# Substitutions in a nanobody directed at a Lentzea HEAT repeat protein

The starting design was a 120-residue nanobody (VHH) that lay with all three complementarity-determining regions (CDRs) against a largely helical surface of its target, a HEAT repeat-containing protein from Lentzea.

Target sequence: MHRTEDRIALLRQALRSPDVWQVSAALAYVAEKLEPEHRAALVPDLVELCASPLWASDAREVLERI

Starting design: QVQLVESGGGMVQPGGSLRLSCAASGFTFGIYPMSWVRRAPGKGPEWVSDILGSLGITWYADSVKGRFTISRDNAKNTLYLQMNSLKPEDTALYYCARIIDFLGDRSEHWGQGTQVTVSS

Predicted complex (target, then binder):
Amino acid sequence: MHRTEDRIALLRQALRSPDVWQVSAALAYVAEKLEPEHRAALVPDLVELCASPLWASDAREVLERI
Amino acid sequence: QVQLVESGGGMVQPGGSLRLSCAASGFTFGIYPMSWVRRAPGKGPEWVSDILGSLGITWYADSVKGRFTISRDNAKNTLYLQMNSLKPEDTALYYCARIIDFLGDRSEHWGQGTQVTVSS
Repeated sequence: MHRTEDRIALLRQALRSPDVWQVSAALAYVAEKLEPEHRAALVPDLVELCASPLWASDAREVLERI
Repeated sequence: QVQLVESGGGMVQPGGSLRLSCAASGFTFGIYPMSWVRRAPGKGPEWVSDILGSLGITWYADSVKGRFTISRDNAKNTLYLQMNSLKPEDTALYYCARIIDFLGDRSEHWGQGTQVTVSS
């Protein structure tokens, strides 16, 4: 079981991962499982991900939920 | 509420083809990894294939590789499984699934399945 700040740190790390499965799992988690009041902490990371040719579309979709 | 509804199953002879569909609703489909899982009579669930969201990278079980193709149409909220060169051992109830698993915090949503029967 992870505290909120630990989960946010691990999500931040996963969003930067070279492993596409980790990035995809993290994006899905932020969109569906992370409590709405904590999603704002990931906004800078999602904005950075919008510059990625691989992830831009998914990152924008997740940001639109915040 | 998340809903997944499979269709396209049926009876075919060995060597035949079928295309399964899974209609998704109640969530923004395009960002979620999606899976096909099958259950043969008297057996536990067997993973068949995964596909990522917009990136569209795919994976297959060795038993179906080269014969099955997973795909998705995010504009139509639909997941597909094209099954070619079907064998009797492919007979199973085929499920569409949305599985989110990060840090052991796992969430699963499944359809009711669509039956595929391969026999002479």

Residues are numbered sequentially along each chain, not by an antibody scheme. CDR1 faced the target's acidic Glu32, Asp58 and Glu61, while CDR2 gathered around its Val20 and Trp21. CDR3 covered a nonpolar target patch including Leu10, Leu11, Ala25 and Tyr29, and formed salt bridges beside it. All structures and changes in binding described here were computed, and none was measured.

## 1. Thr28Phe

Thr28 in CDR1 rested against target Glu61 and hydrogen-bonded to target Arg65. With phenylalanine there, predicted affinity was higher, and the substitution was carried forward. The ring contacted both residues, and this broader packing may have outweighed the loss of the hydrogen bonds to Arg65 from binder Thr28 and Tyr32.

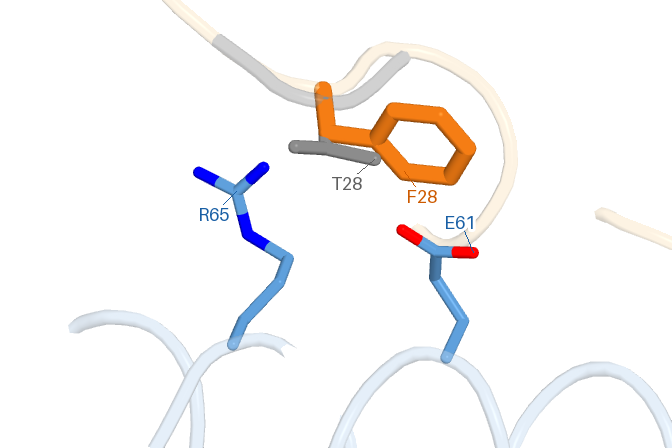
Thr28Phe beside target Glu61 and Arg65, with the old side chain in gray, the new one in orange and target residues in blue. These views use one predicted model apiece and draw its polar contacts as dashes; the description keeps to bonds found in a majority of the models.

## 2. Arg106Tyr

Arg106 in CDR3 only grazed target Lys33. Its replacement by tyrosine greatly reduced predicted binding, and the mutant could not be placed reliably on the target. So slight an original contact did not explain the loss.

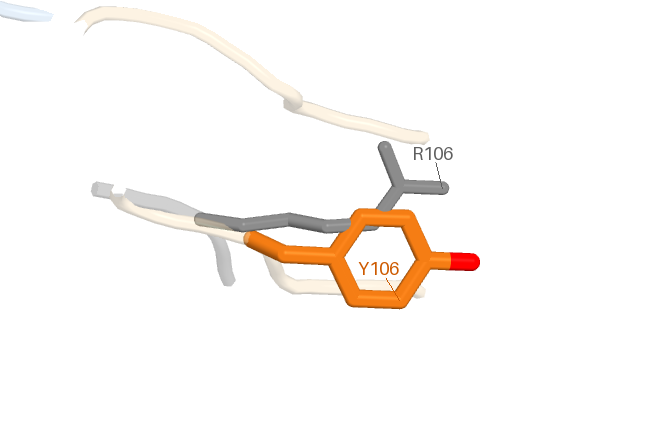
Arg106Tyr, with no target residue near enough to be drawn.

## 3. Ile31Phe

Phenylalanine replaced Ile31 of CDR1, which lay against target Asp58 and Glu61. Predicted affinity fell. No dependable binding geometry emerged, possibly because the ring was too bulky to fit against this helix.

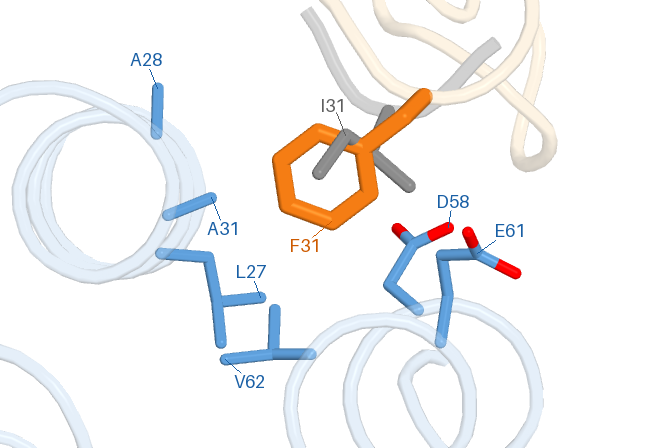
Ile31Phe among target Leu27, Asp58, Glu61 and Val62.

## 4. Ser54Lys, Phe102Ile and Asp105Asn

Ser54 in CDR2 hydrogen-bonded to target Asp58. In CDR3, Phe102 touched target Leu10, Leu11, Ala14, Ala26 and Tyr29, while Asp105 formed salt bridges with target Arg7 and Lys33 and a hydrogen bond with Tyr29. Substituting all three was predicted to destabilize the complex severely, and its arrangement became uncertain. Losing either the ring or the salt bridges could have been costly, but their effects were not separated.

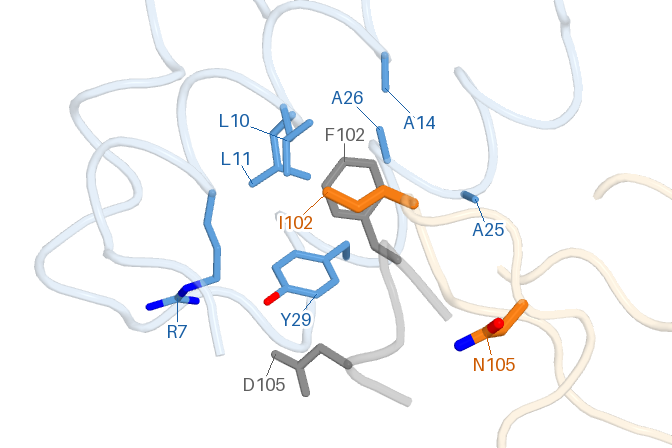
Phe102Ile and Asp105Asn with target Arg7, Leu10, Leu11 and Tyr29.

## 5. Ile31Lys

Lysine was introduced where Ile31 met target Asp58 and Glu61. Predicted affinity was far lower than for the best design so far, and no reliable structure was obtained. Despite its acidic neighbors, the position appeared to need compact nonpolar packing more than a complementary charge.

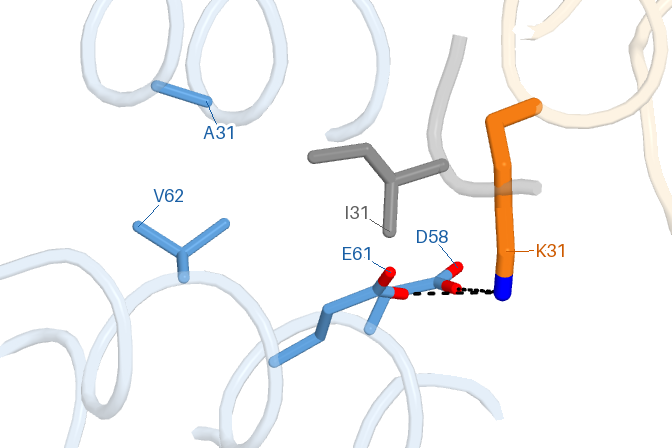
Ile31Lys near target Ala31, Asp58, Glu61 and Val62.

## 6. Leu55Asp, Arg98Tyr and Leu103Phe

Leu55 in CDR2 contacted target Val20, Leu54 and Trp55. In CDR3, Arg98 formed a salt bridge with target Glu32, and Leu103 touched target Leu10. The triple substitution sharply reduced predicted binding and left the nanobody's placement in doubt. Charge on a nonpolar surface and a lost salt bridge were plausible causes, though neither was tested alone.

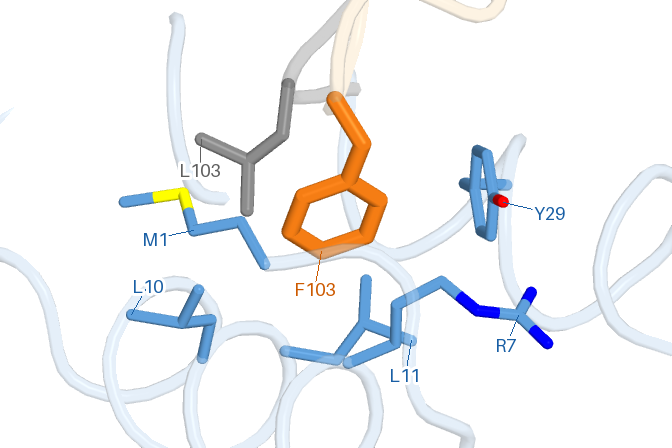
Leu103Phe with target Arg7, Leu10, Leu11 and Tyr29.

## 7. Tyr32Arg

Tyr32 in CDR1 lay against target Ala28 and Glu32, hydrogen-bonding to the latter. With arginine in its place, predicted affinity fell steeply. The complex could not be modelled with confidence, but the result suggested that a possible salt bridge was a poor exchange for the ring's packing.

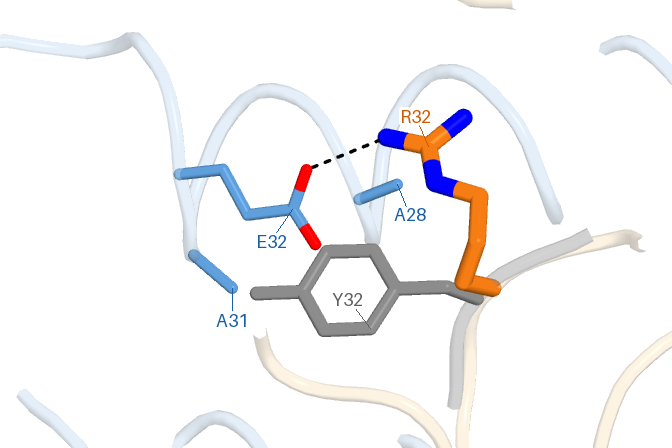
Tyr32Arg facing target Ala28, Ala31 and Glu32.

## 8. Ile31Leu, Tyr32Met and Arg106Phe

This mutant altered Ile31, beside target Asp58 and Glu61; Tyr32, beside target Ala28 and Glu32; and Arg106, which brushed target Lys33. Predicted binding was reduced. Leu31 touched target Asp58 and Val62, Met32 kept only target Ala28, and Phe106 found no steady partner. Diminished packing around target Glu32, also seen for binder Arg98, may have contributed, but no single substitution could be blamed.

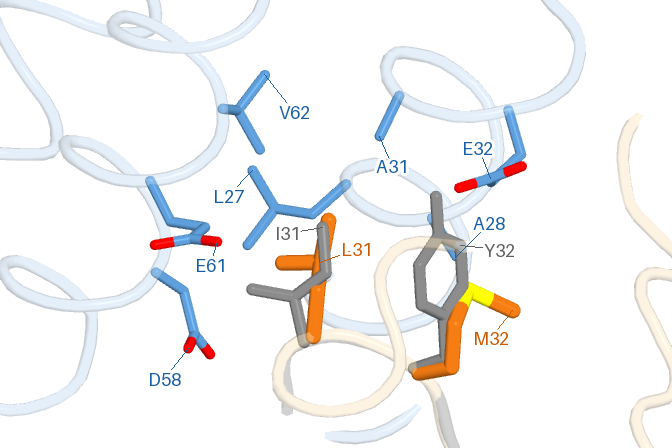
Ile31Leu and Tyr32Met with target Ala28, Glu32, Asp58 and Val62.

## 9. Pro33Gln

Pro33 in CDR1 made only marginal contact with target Trp21, Ser24 and Ala28. Glutamine left predicted binding essentially unchanged and was not retained. It rested against Trp21 while binder Trp59 lost contact with target Val20, so gain and loss may have cancelled.

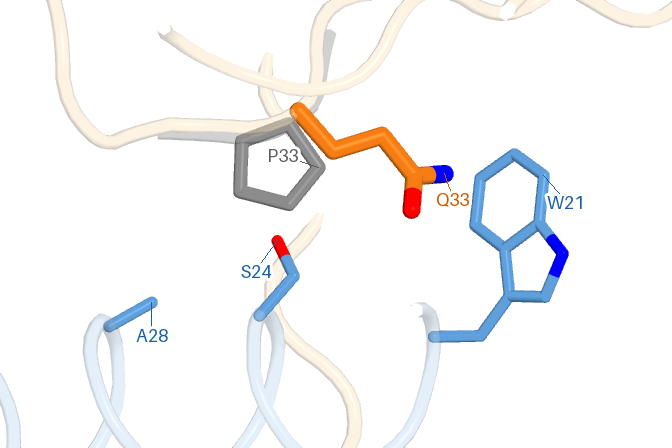
Pro33Gln near target Trp21, Ser24 and Ala28.

## 10. Tyr32Phe

Phenylalanine removed the hydroxyl of Tyr32, which touched target Ala28 and hydrogen-bonded to target Glu32. Predicted affinity rose, and this mutant, still carrying Thr28Phe, became the best design so far. The ring kept both neighbors, and binder Leu103 gained contact with target His2. Taken with the arginine result, this implied that the ring mattered more than the hydrogen bond.

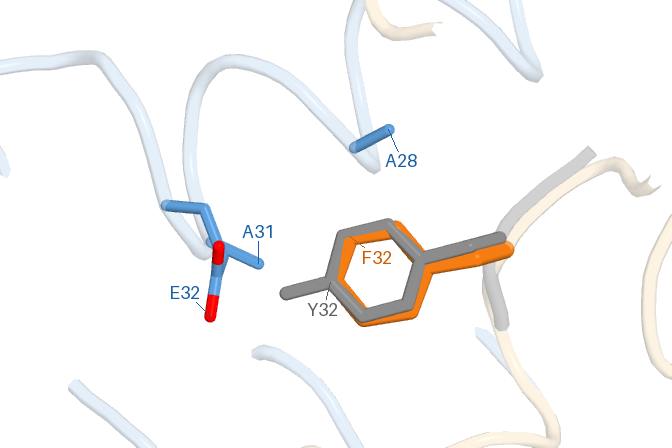
Tyr32Phe against target Ala28, Ala31 and Glu32.

## 11. Pro33Gln

The same substitution was made in the Phe32 background, where Pro33 sat against target Trp21. Predicted affinity was lower. Gln33 also reached Trp21, but binder Leu52 lost contact with target Ser24. In both backgrounds, glutamine seemed to meet the tryptophan at the expense of nearby CDR2 packing.

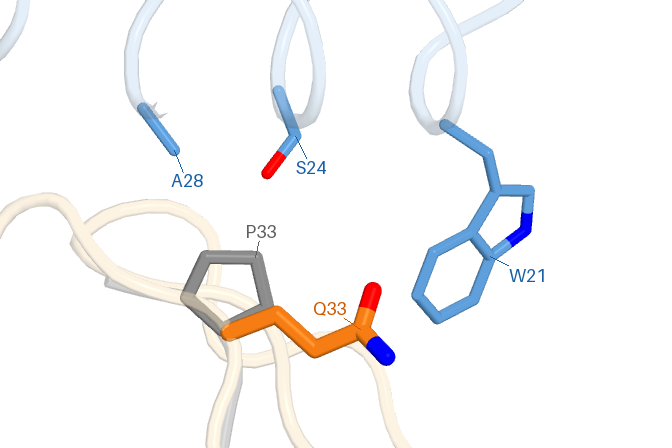
Pro33Gln with target Trp21, Ser24 and Ala28.

## 12. Phe28Thr, Leu52Val and Ile100Leu

Phe28, against target Glu61 and Arg65, reverted to threonine. Valine replaced Leu52 of CDR2, which touched target Val20, Trp21 and Ser24, and leucine replaced Ile100 of CDR3, which touched target Ala28, Tyr29 and Lys33. The combination was predicted to stabilize the complex, and all three were carried forward.

Thr28 regained its hydrogen bond to Arg65, Val52 kept Val20 and Trp21, and Leu100 settled on target Ala25 and Ala28. Binder Leu103 gained target Leu11 and Tyr29, while binder Phe102 lost target Leu10 and Leu11. The reshaped aliphatic side chains may have seated the loops better, although the gain could be credited only to the set.

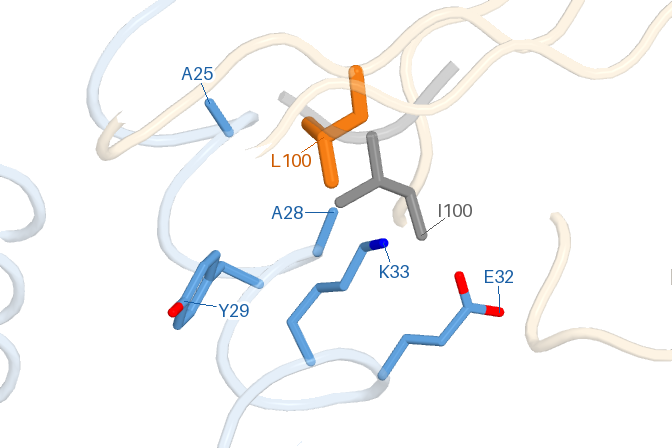
Ile100Leu among target Ala25, Ala28, Tyr29 and Lys33.

## 13. Phe102Asn

Asparagine replaced Phe102, whose ring lay among target Ala14, Ala25, Ala26 and Tyr29. Predicted binding was greatly reduced. Of these partners, Asn102 kept only Ala25 and Tyr29. The small alanines probably left a nonpolar hollow that a short polar amide could not fill.

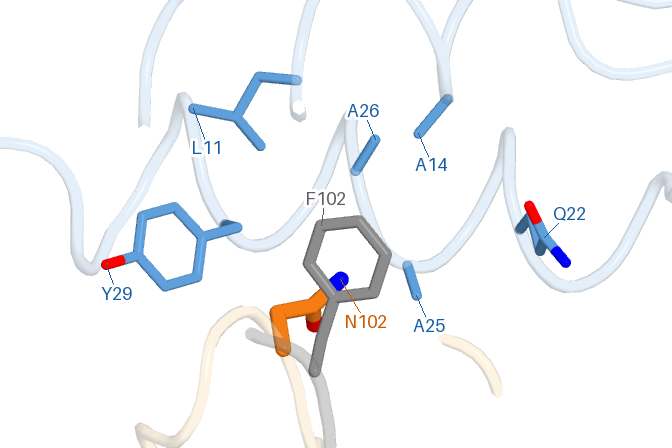
Phe102Asn with target Ala14, Ala25, Ala26 and Tyr29.

## 14. Asp50Val

Asp50 in CDR2 bordered target Trp21. Valine lowered predicted affinity. It still touched the tryptophan, but binder Pro33 no longer did, suggesting that the branched side chain disturbed the fit around the indole ring despite being more hydrophobic.

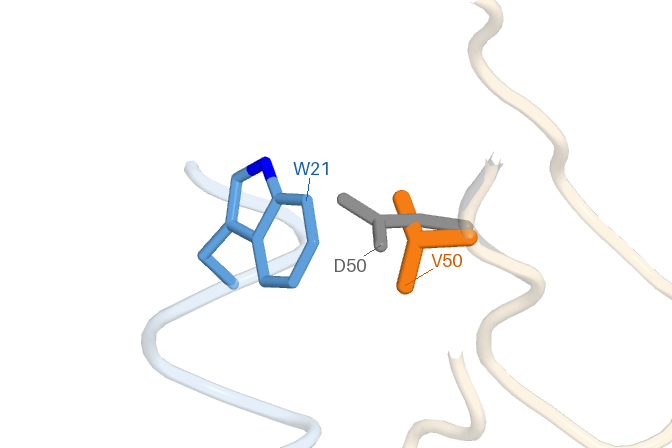
Asp50Val beside target Trp21.

## 15. Asp50Gln, Ile57Val and Phe102Arg

In CDR2, Asp50 adjoined target Trp21, and Ile57 met target Val20 and Leu54; Phe102 occupied the target's alanine-lined hollow. When all three were substituted, predicted affinity fell sharply and no trustworthy orientation was found. A charge in the hollow was a likely liability, though the other changes may have contributed.

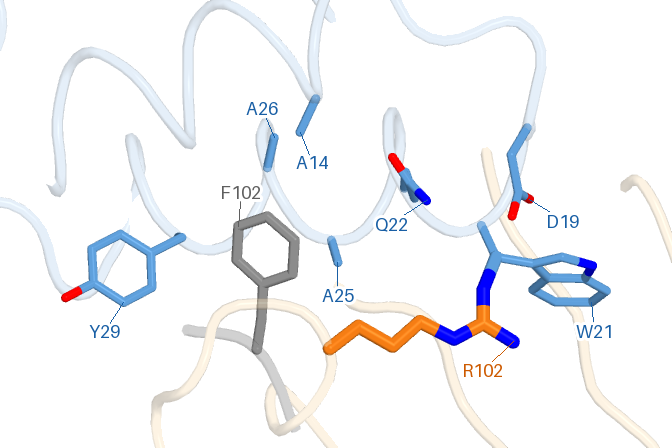
Phe102Arg among target Ala14, Ala25, Ala26 and Tyr29.

## 16. Leu103Asp

Aspartate replaced Leu103, which contacted target Arg7, Leu10, Leu11 and Tyr29. The substitution was predicted to destabilize the complex. Asp103 formed a salt bridge with Arg7 and stayed against Leu10, but lost Leu11 and Tyr29. The ion pair apparently did not repay the lost hydrophobic contact.

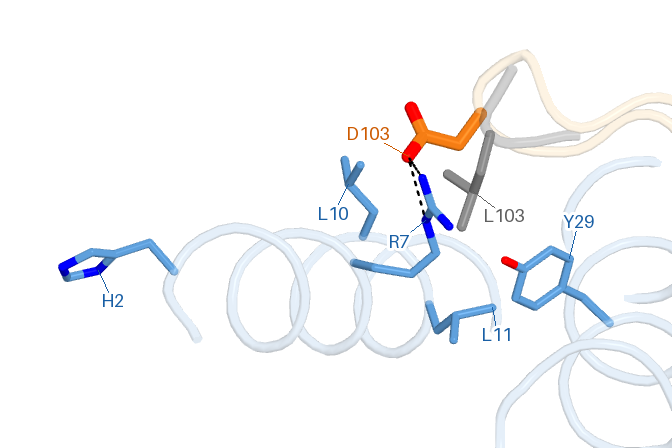
Leu103Asp with target Arg7, Leu10, Leu11 and Tyr29.

## 17. Asp50Phe, Leu55Ile and Phe102His

Before these substitutions, Asp50 touched target Trp21, Leu55 touched target Leu54, and Phe102 filled the hollow beside target Tyr29. Predicted affinity was much lower for the mutant, whose binding mode remained unresolved. Histidine's polarity may have suited the hollow poorly, but its effect was not isolated.

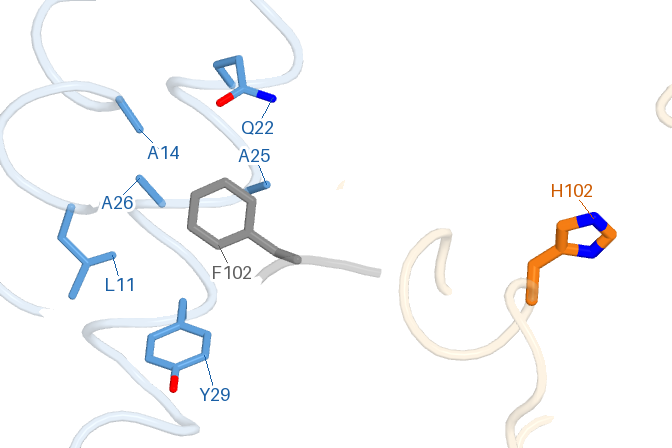
Phe102His, laid onto the earlier design's pose, with target Ala14, Ala25, Ala26 and Tyr29.

## 18. Gly30Ser

Gly30 in CDR1 lay just within reach of target Asp58. Serine improved predicted binding and was kept. It made only glancing contact with target Asp58 and Glu61, so the contacts did not explain the gain; a less flexible loop was one possibility.

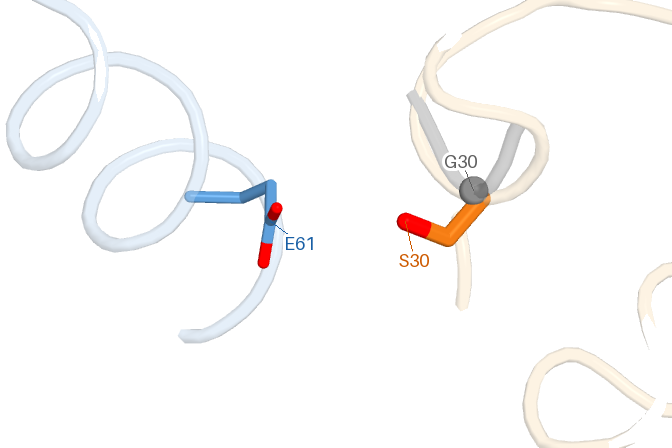
Gly30Ser near target Glu61.

## 19. Gly53Leu

Gly53 in CDR2 skirted target Ser24, Trp55 and Asp58. Leucine there strongly reduced predicted binding. It reached Trp55, but the backbone of binder Ser54 lost its hydrogen bond to Asp58, and binder Ile57 and Trp59 lost target Leu54 and Val20, respectively. The added bulk probably displaced the loop.

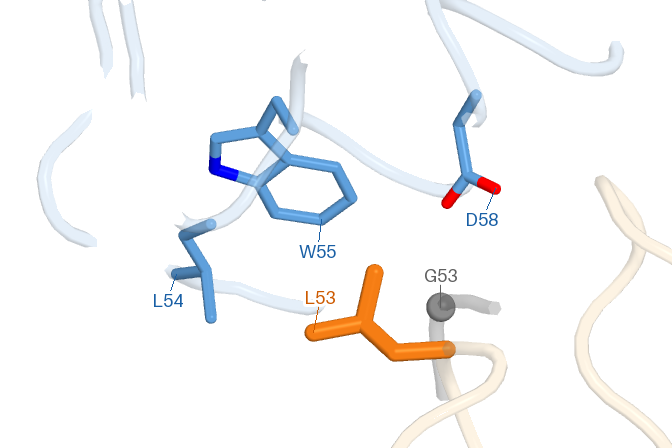
Gly53Leu beside target Leu54, Trp55 and Asp58.

## The final design and the target's preferences

The best design overall was mutant 18, which differed from the start by Gly30Ser, Tyr32Phe, Leu52Val and Ile100Leu. Its predicted affinity was far higher than that of the starting design, and its interface was modelled with confidence.

Final design: QVQLVESGGGMVQPGGSLRLSCAASGFTFSIFPMSWVRRAPGKGPEWVSDIVGSLGITWYADSVKGRFTISRDNAKNTLYLQMNSLKPEDTALYYCARILDFLGDRSEHWGQGTQVTVSS

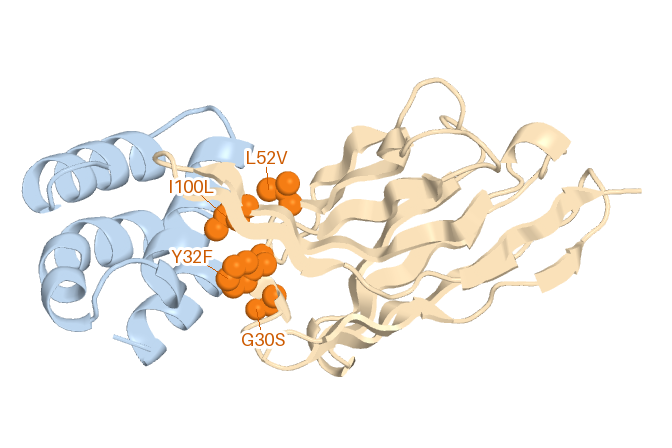
The final complex, with the target in pale blue, the binder in pale orange and side chains that differ from the start as orange spheres.

In CDR3, the predictions favored hydrophobic coverage of the target helices: Phe102 in the hollow formed by target Ala14, Ala25, Ala26 and Tyr29, Leu103 against target Leu10 and Leu11, and Leu100 over target Ala25 and Ala28. Alongside, binder Arg98 and Asp105 paired with target Glu32 and Lys33, although positions 98, 100 and 105 were never varied alone.

In CDR1, they favored serine at 30, isoleucine at 31, phenylalanine at 32 and proline at 33, with either threonine or phenylalanine at 28 depending on the background. In CDR2, they favored keeping Asp50 beside target Trp21 and glycine at 53, with Ser54 hydrogen-bonded to target Asp58 and nonpolar residues at 52, 55, 57 and 59 covering target Val20, Trp21 and Leu54.

The predictions argued against polar replacements at binder positions 102 and 103, added bulk at 31 and 53, and an aromatic residue in place of Arg106. They also disfavored trading packing for charge at 31, 32 or 103, even where the target offered an opposite charge nearby.